# A minibinder for a Planctomycetota epimerase/dehydratase domain protein

The target is an NAD-dependent epimerase/dehydratase domain-containing protein from Planctomycetota.

Target sequence: MAAFCCIKSNDKKGHIMKIAVTGLTGFLGYYLAKRFFEKGIQILALVRNTTNLLHLQDFQKNITYVQGNLDDKETLKKFVYGADIVVHMAYERNGASFHEAGNKDIKRFVETNLLGSIELLDAAKCEGVKQCIFISSCAVYGFIYSHIRLDELHPLLPDSNYGAYKASVEAFCHSYFLSKHFGITIFRPVGIYGLAPHLAHSAWYNIVKDIKHGRDVEVSGGGKIVYVEDVVRAIELAAGNKDASGKIYNLMDMYIDNMNVAQIAREICGSRSIISGTPKKSIHTIDNTQSKELGVSYPGIEGVKRYIRELALRI

Starting binder: MKFKIEVKSDEEASGKSNDMHQKYILQQVLAALLYAGLSPEEAREILEKIKPYTGFSEVRIEEI

Here is the predicted structure of the unmutated complex.
Amino acid sequence: MAAFCCIKSNDKKGHIMKIAVTGLTGFLGYYLAKRFFEKGIQILALVRNTTNLLHLQDFQKNITYVQGNLDDKETLKKFVYGADIVVHMAYERNGASFHEAGNKDIKRFVETNLLGSIELLDAAKCEGVKQCIFISSCAVYGFIYSHIRLDELHPLLPDSNYGAYKASVEAFCHSYFLSKHFGITIFRPVGIYGLAPHLAHSAWYNIVKDIKHGRDVEVSGGGKIVYVEDVVRAIELAAGNKDASGKIYNLMDMYIDNMNVAQIAREICGSRSIISGTPKKSIHTIDNTQSKELGVSYPGIEGVKRYIRELALRI
Amino acid sequence: MKFKIEVKSDEEASGKSNDMHQKYILQQVLAALLYAGLSPEEAREILEKIKPYTGFSEVRIEEI
Repeated sequence: MAAFCCIKSNDKKGHIMKIAVTGLTGFLGYYLAKRFFEKGIQILALVRNTTNLLHLQDFQKNITYVQGNLDDKETLKKFVYGADIVVHMAYERNGASFHEAGNKDIKRFVETNLLGSIELLDAAKCEGVKQCIFISSCAVYGFIYSHIRLDELHPLLPDSNYGAYKASVEAFCHSYFLSKHFGITIFRPVGIYGLAPHLAHSAWYNIVKDIKHGRDVEVSGGGKIVYVEDVVRAIELAAGNKDASGKIYNLMDMYIDNMNVAQIAREICGSRSIISGTPKKSIHTIDNTQSKELGVSYPGIEGVKRYIRELALRI
Repeated sequence: MKFKIEVKSDEEASGKSNDMHQKYILQQVLAALLYAGLSPEEAREILEKIKPYTGFSEVRIEEI
């Protein structure tokens, strides 16, 4: 049997599949909206009163917006009503985070996001939603034990406020799965790359721009990466899939050094730029066996090359 | 210094093995909150707001 999307626009009862989504207006959310539009899947989207929706206008016929915040229980009940599945992604890169919040703001951030996530889980369970898919992060691992395989069974020892927040939400996901028989799927992506709706926010934008314009670059560092459409593919494969219930999935394609990114951009652009800096090698890899068994296909370096080519064309 | 969670629940709600499992989950949440930099008192306030979503009628933090 080929691994394909388990979500269909209609089920066998003629019921139209509805998916409630938090965080639809963010980077990952944009690609989820695009994919669900292509598949004819209806979206219920929780949005704040001040949220700009223009980047989603091409997908609007498949989206019903519910205005409100995670801290309003009546709004959460309305938001999840009639949904078959909840996808909880509400953490955008351009908002305040544990990494960027001051000490007095960290309590408020935790109250809003942790309590809001728990309230969402509870509302979804109480309203008969069949599955919640939580977008977590590999930041939950934090400190890595030597000689232990870094798979989904590795202990959670977060070393950042962001990781701690995500780990706390996961704990409640497990509680709802194990004690209340609520379908839960958790994804732990690494750094997600792709063309952002606002081009300047795209991964490696400044490196590729400088290389394309013939400027010399000094780069250091690197990171573990996964392509945004592969994260969306993982969500599709898990949605409505009983084999994904109770499961946790690392979403990891590869590690890439920023020196390699610059070298790829130089080759693609035919640039004369001199590339210098400090290479960084990863000393830990994250096991992606479970997500491959779910059906996720990771393109590796060829995916990065295609992406950099597309990014360079748009600069 | 470490902290432990002590809980109390209605016997009907906790008559199964869930007490130990849910207490363990709350202990993991407490550890994460303290790691994030919340004081024990701030963590207690958060746990009080979380308590209605547990099976417990009381949740306390004790030093060990």

Every structure and binding outcome here is a computed prediction, and none has been measured.

## The binder's two helices and their connecting loop

Step 1 makes two binder edits, p.Ala32Ile in helix 1 and p.Leu38Met in the following loop. The starting design cannot be placed reliably on the target, so neither old residue has known contacts. In this variant, the predicted interaction is strengthened, and it becomes the parent, the best design so far. Ile32 rests on the target's Ala164 and Ala167, and Met38 on its Ile106 and Val110. Small alanines leave room for a larger nonpolar partner, which may suit Ile32, though either edit could be responsible.

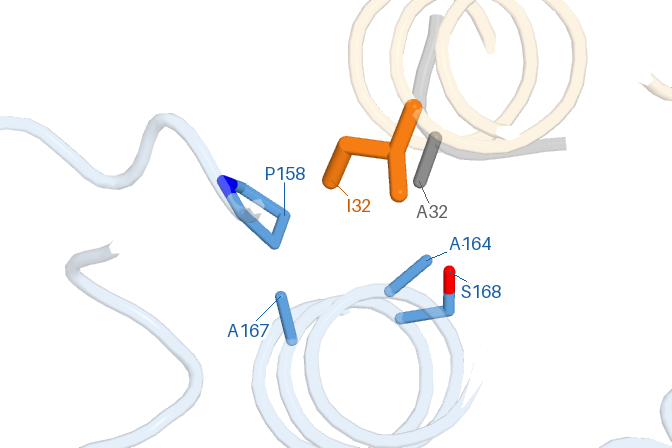
The p.Ala32Ile site, with the old side chain in gray, the new one in orange, and target Pro158, Ala164, Ala167 and Ser168 in blue. Only one of the repeated predictions is pictured each time, with dashes for its possible hydrogen bonds; some don't hold up in repeat predictions, and the text doesn't count them.

Step 2 combines p.Asn18Glu, p.Ile25Ala and p.Tyr53Phe. In the parent, Asn18 grazes the target's Ser179, and Ile25 lies against its Ala171 and Ser175. Tyr53 covers target Ile118, Glu119 and Asp122 and hydrogen-bonds to Lys73. Together the edits boost predicted binding, and all are kept. Glu18 has no lasting contact, while Phe53 retains the ring's packing without the hydrogen bond. Ala25 meets target Phe172, and binder His21, Leu26 and Gln28 gain contacts with target Leu178, Phe172 and Ala171, respectively. A smaller residue at 25 may let helix 1 settle closer, but that edit is not isolated.

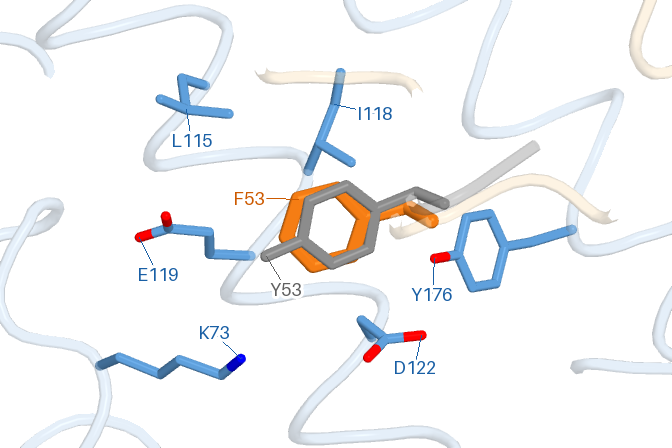
The p.Tyr53Phe site with target Lys73, Ile118, Glu119 and Asp122.

Step 3 is p.Leu30Ala, at a helix 1 position with no persistent target contact. Once it is introduced, the modelled interaction strengthens, and the edit is carried forward. Ala30 does not engage the target either. Elsewhere, binder Ile46 gains target Lys107, and binder Thr54 meets target Phe172 as Leu26 leaves it. The benefit is presumably indirect, perhaps a change in how the binder's helices sit together.

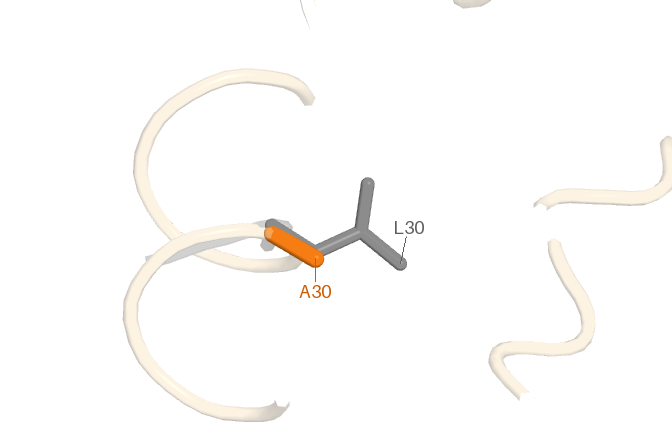
The p.Leu30Ala site, with no target residue near enough to be drawn.

## The surface around target Phe172 and Ser179

Step 4 pairs p.His21Ile in helix 1 with p.Thr54Phe in helix 2. His21 leans on the target's Leu178, and Thr54 on its Phe172. Predicted engagement of the target wanes sharply, so the parent stays. Ile21 adds target Ser179, which binder Glu18 now touches too, and Phe54 adds target Tyr176. However, binder Asp19 loses its hydrogen bond to Ser179, and Gln28 leaves target Ala171. The added bulk may shift helix 1 at a cost that outweighs the new packing.

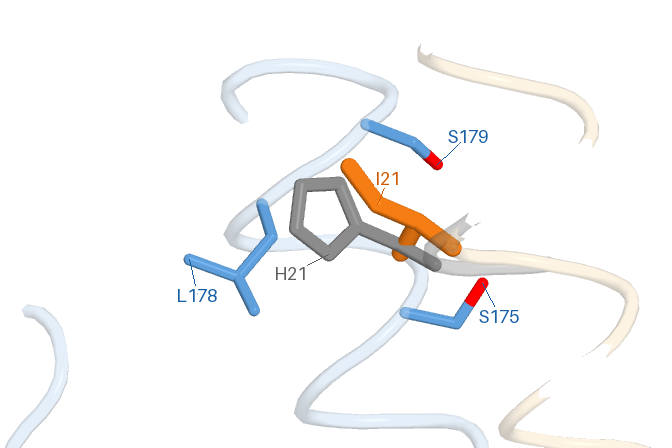
The p.His21Ile site with target Ser175, Leu178 and Ser179.

Step 5 brings in p.Gln22His, p.Ala31Arg and p.Ile50Met. Gln22 touches the target's Ser179, Ala31 has no regular partner, and Ile50 sits against target Ile118 and Phe172. In this variant, the computed interaction is weakened, and the edits are dropped. His22 hydrogen-bonds to target Ser175, including through the backbone, Arg31 finds no steady partner, and Met50 extends to target Leu114. These contacts do not explain the decline.

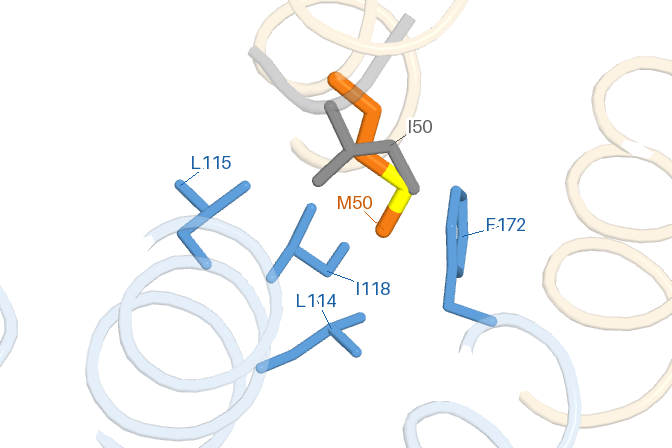
The p.Ile50Met site with target Leu114, Leu115, Ile118 and Phe172.

Step 6 combines p.Ser39Thr, at a loop position with no stable target contact, and p.Thr54Phe, replacing the threonine beside target Phe172. The pair reduces predicted binding and is not kept. Thr39 remains uninvolved, while Phe54 spans target Phe172 and Tyr176. Binder Leu26 returns to Phe172, and Gln28 again leaves target Ala171. The ring seems to alter the seating of helix 1, but its effect cannot be separated from the loop edit's.

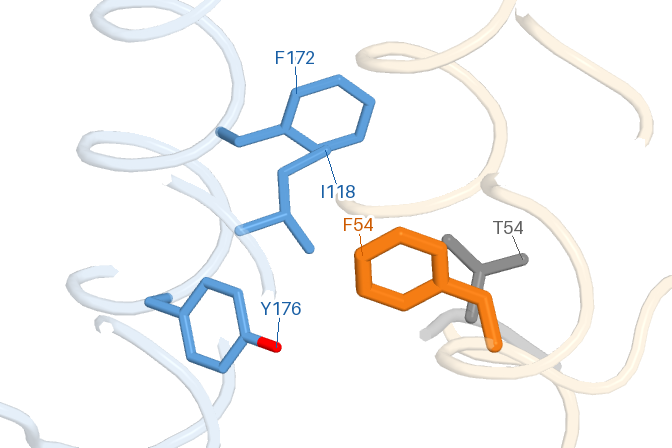
The p.Thr54Phe site with target Ile118, Phe172 and Tyr176.

Step 7 tests p.Ile50Met alone, replacing the isoleucine against target Ile118 and Phe172. Once it is introduced, the predicted interaction weakens greatly, and Ile50 stays. Met50 keeps both partners and reaches target Leu114 and Leu115, while binder Leu26 regains Phe172. Touching more of the target evidently need not mean fitting it better. A compact, branched isoleucine probably suits this hydrophobic patch better than a long, flexible methionine, which also fits step 5.

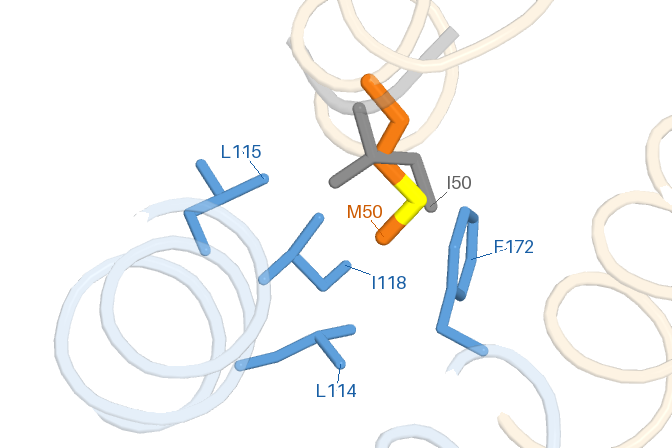
The p.Ile50Met edit alone, with target Leu114, Leu115, Ile118 and Phe172.

Step 8 isolates p.His21Ile, replacing the histidine on target Leu178. Modelled engagement wanes, and the parent is retained. Ile21 contacts target Ser175, Leu178 and Ser179. As in step 4, binder Glu18 moves against Ser179 and Asp19 loses its hydrogen bond there. A branched aliphatic side chain may disturb this partly polar spot, where a flat, polar histidine is accommodated.

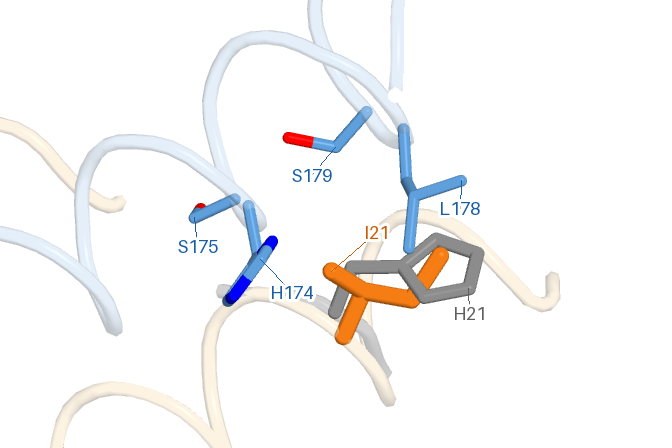
The p.His21Ile edit alone, with target His174, Ser175, Leu178 and Ser179.

## The charged contact at target Lys107

Step 9 is p.Glu45Asp in helix 2, where Glu45 lies against the target's Lys107 and forms a salt bridge with it. In this variant, the predicted interaction is essentially preserved, and the parent keeps Glu45. Asp45 makes the same packing contact and salt bridge. The flexible lysine can probably adjust to a carboxylate on a shorter side chain.

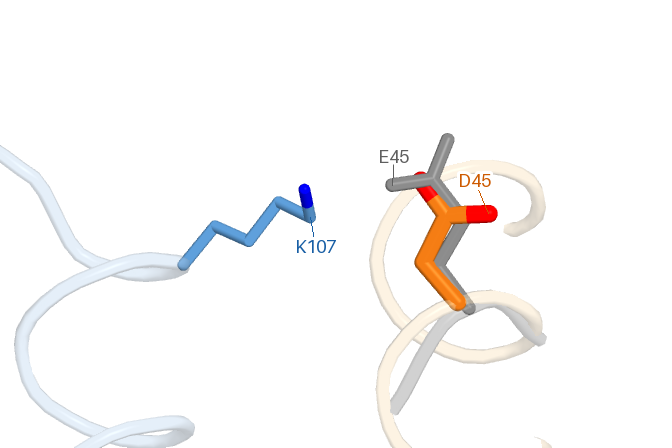
The p.Glu45Asp site with target Lys107.

## The patch at target Ser175 and Tyr176

Step 10 joins p.His21Ile and p.Gln22His, whose parent residues touch target Leu178 and Ser179, respectively. These edits reduce computed binding and are set aside. Ile21 contacts target Ser175 and Leu178, and His22 both rests on Ser175 and hydrogen-bonds to it. The bond from binder Asp19 to target Ser179 disappears, as in every Ile21 variant, and the new bond apparently does not compensate.

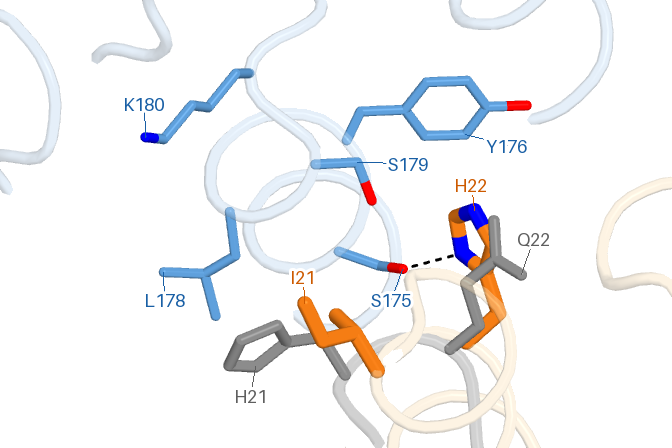
The p.His21Ile and p.Gln22His sites with target Ser175, Tyr176, Leu178 and Ser179.

Step 11 tries p.Thr54Phe by itself, again replacing the threonine on target Phe172. Once it is introduced, the modelled interaction weakens, so the parent is unchanged. Phe54 reaches target Phe172 and Tyr176, and binder Leu26 regains Phe172. Meanwhile, binder Asp19 loses its bond to target Ser179, and Gln28 leaves target Ala171. In this background, the aromatic packing seems insufficient to repay the adjustment of helix 1.

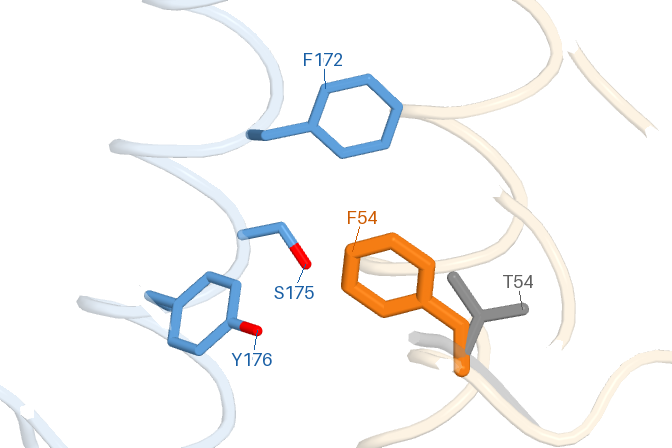
The p.Thr54Phe edit alone, with target Phe172, Ser175 and Tyr176.

Step 12 combines p.Gln22His and p.Thr54Phe, replacing the residues that touch target Ser179 and Phe172, respectively. Predicted engagement intensifies, and this variant becomes the parent. His22 hydrogen-bonds to target Ser175 and lies against both Ser175 and Tyr176, while Phe54 covers target Phe172 and Tyr176. Binder His21 gains Ser175, and Ala25 picks up target Ala171 as Gln28 leaves it.

The two new rings share Tyr176, so His22 may secure helix 1 in an arrangement that accommodates Phe54. That would explain why Phe54 is unfavorable without it. His22 is never tested alone, however, so cooperation remains an inference.

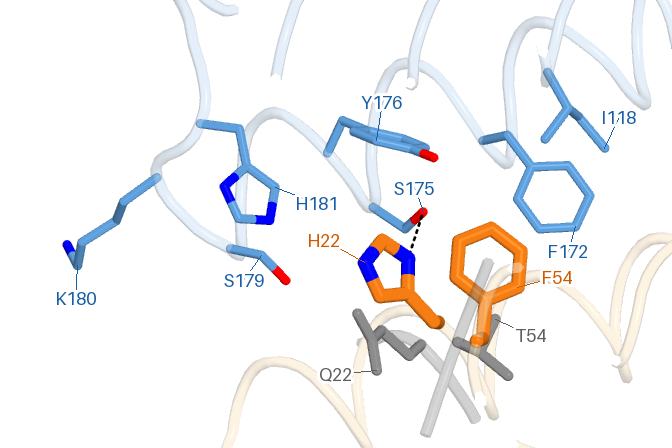
The p.Gln22His and p.Thr54Phe sites with target Phe172, Ser175, Tyr176 and Ser179.

## Helix 2 along target Lys107, Val110 and Glu111

Step 13 introduces p.Ile46Thr and p.Phe54Leu. Ile46 sits against the target's Lys107, Val110 and Glu111, and Phe54 against its Phe172 and Tyr176. In this variant, the predicted interaction is severely weakened, and neither edit is kept. The binder can no longer be placed with confidence, so there are no new contacts to read. Threonine is smaller and more polar than isoleucine, and leucine lacks the aromatic face. Either change, or both, could loosen helix 2.

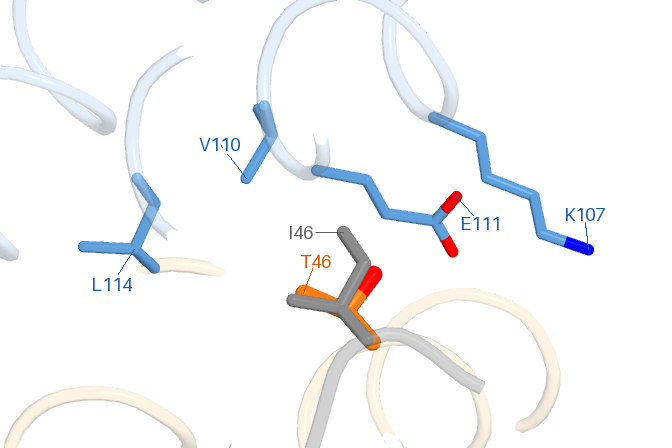
The p.Ile46Thr site with target Lys107, Val110, Glu111 and Leu114.

Step 14 combines p.Leu26Met, p.Glu45Met and p.Ile46Glu. Leu26 only brushes target Phe172, Glu45 forms the salt bridge to target Lys107, and Ile46 covers target Lys107, Val110 and Glu111. The edits greatly reduce predicted binding, and the parent stands. Again, no reliable pose emerges. Met45 cannot form a salt bridge, and Glu46 would put a negative charge beside the target's nonpolar Val110 and acidic Glu111. Both are plausible causes, though no edit is isolated.

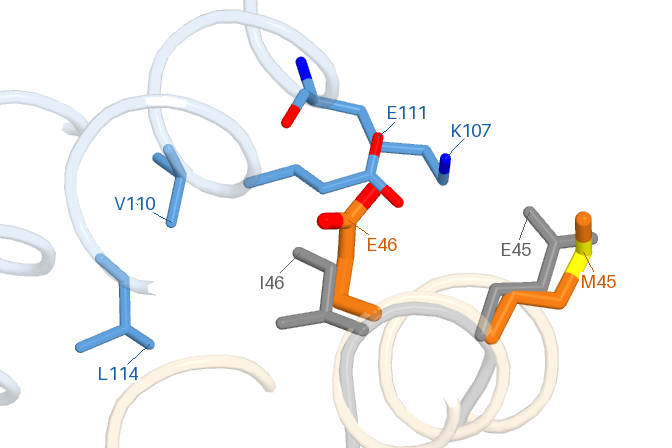
The p.Ile46Glu and p.Glu45Met sites, with the variant laid onto the parent's pose beside target Lys107, Val110, Glu111 and Leu114.

## What the target wants from a binder

The best design overall comes from step 12. It carries p.Asn18Glu, p.Gln22His, p.Ile25Ala, p.Leu30Ala, p.Ala32Ile, p.Leu38Met, p.Tyr53Phe and p.Thr54Phe. It has a confidently modelled interface and is predicted to bind far better than the start.

Final binder: MKFKIEVKSDEEASGKSEDMHHKYALQQVAAILLYAGMSPEEAREILEKIKPFFGFSEVRIEEI

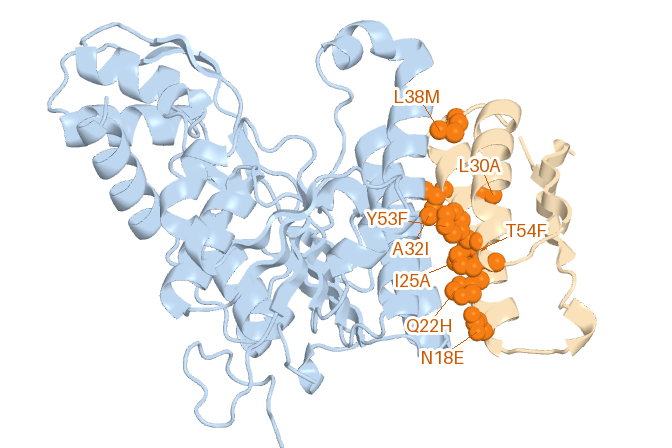
The whole final complex, with the target in pale blue, the binder in pale orange, and side chains that differ from the start as orange spheres.

The predictions favor two helices laid across a largely hydrophobic surface. On helix 1, a small Ala25 and Val29 meet target Phe172, Ile32 covers target Ala164 and Ala167, and Tyr35 rests on target Leu157 and Pro158. The loop's Met38 and helix 2's Ile46 share target Val110. Branched Ile50 sits against target Leu114, Ile118 and Phe172, with aromatic Phe53 also on Ile118. Several of these positions are never varied alone, or at all, so their support comes mainly from the model.

At the polar margins, the predictions favor His21 on target Leu178, and His22 bonded to target Ser175 with Phe54 alongside on Phe172 and Tyr176. Either acidic residue at binder position 45 pairs with target Lys107, and binder Lys49 pairs with target Glu111.

They disfavor isoleucine at binder position 21, methionine at 50, and Phe54 without His22. Polar or charged replacements for Ile46 also look best avoided, although both are tried only alongside other edits.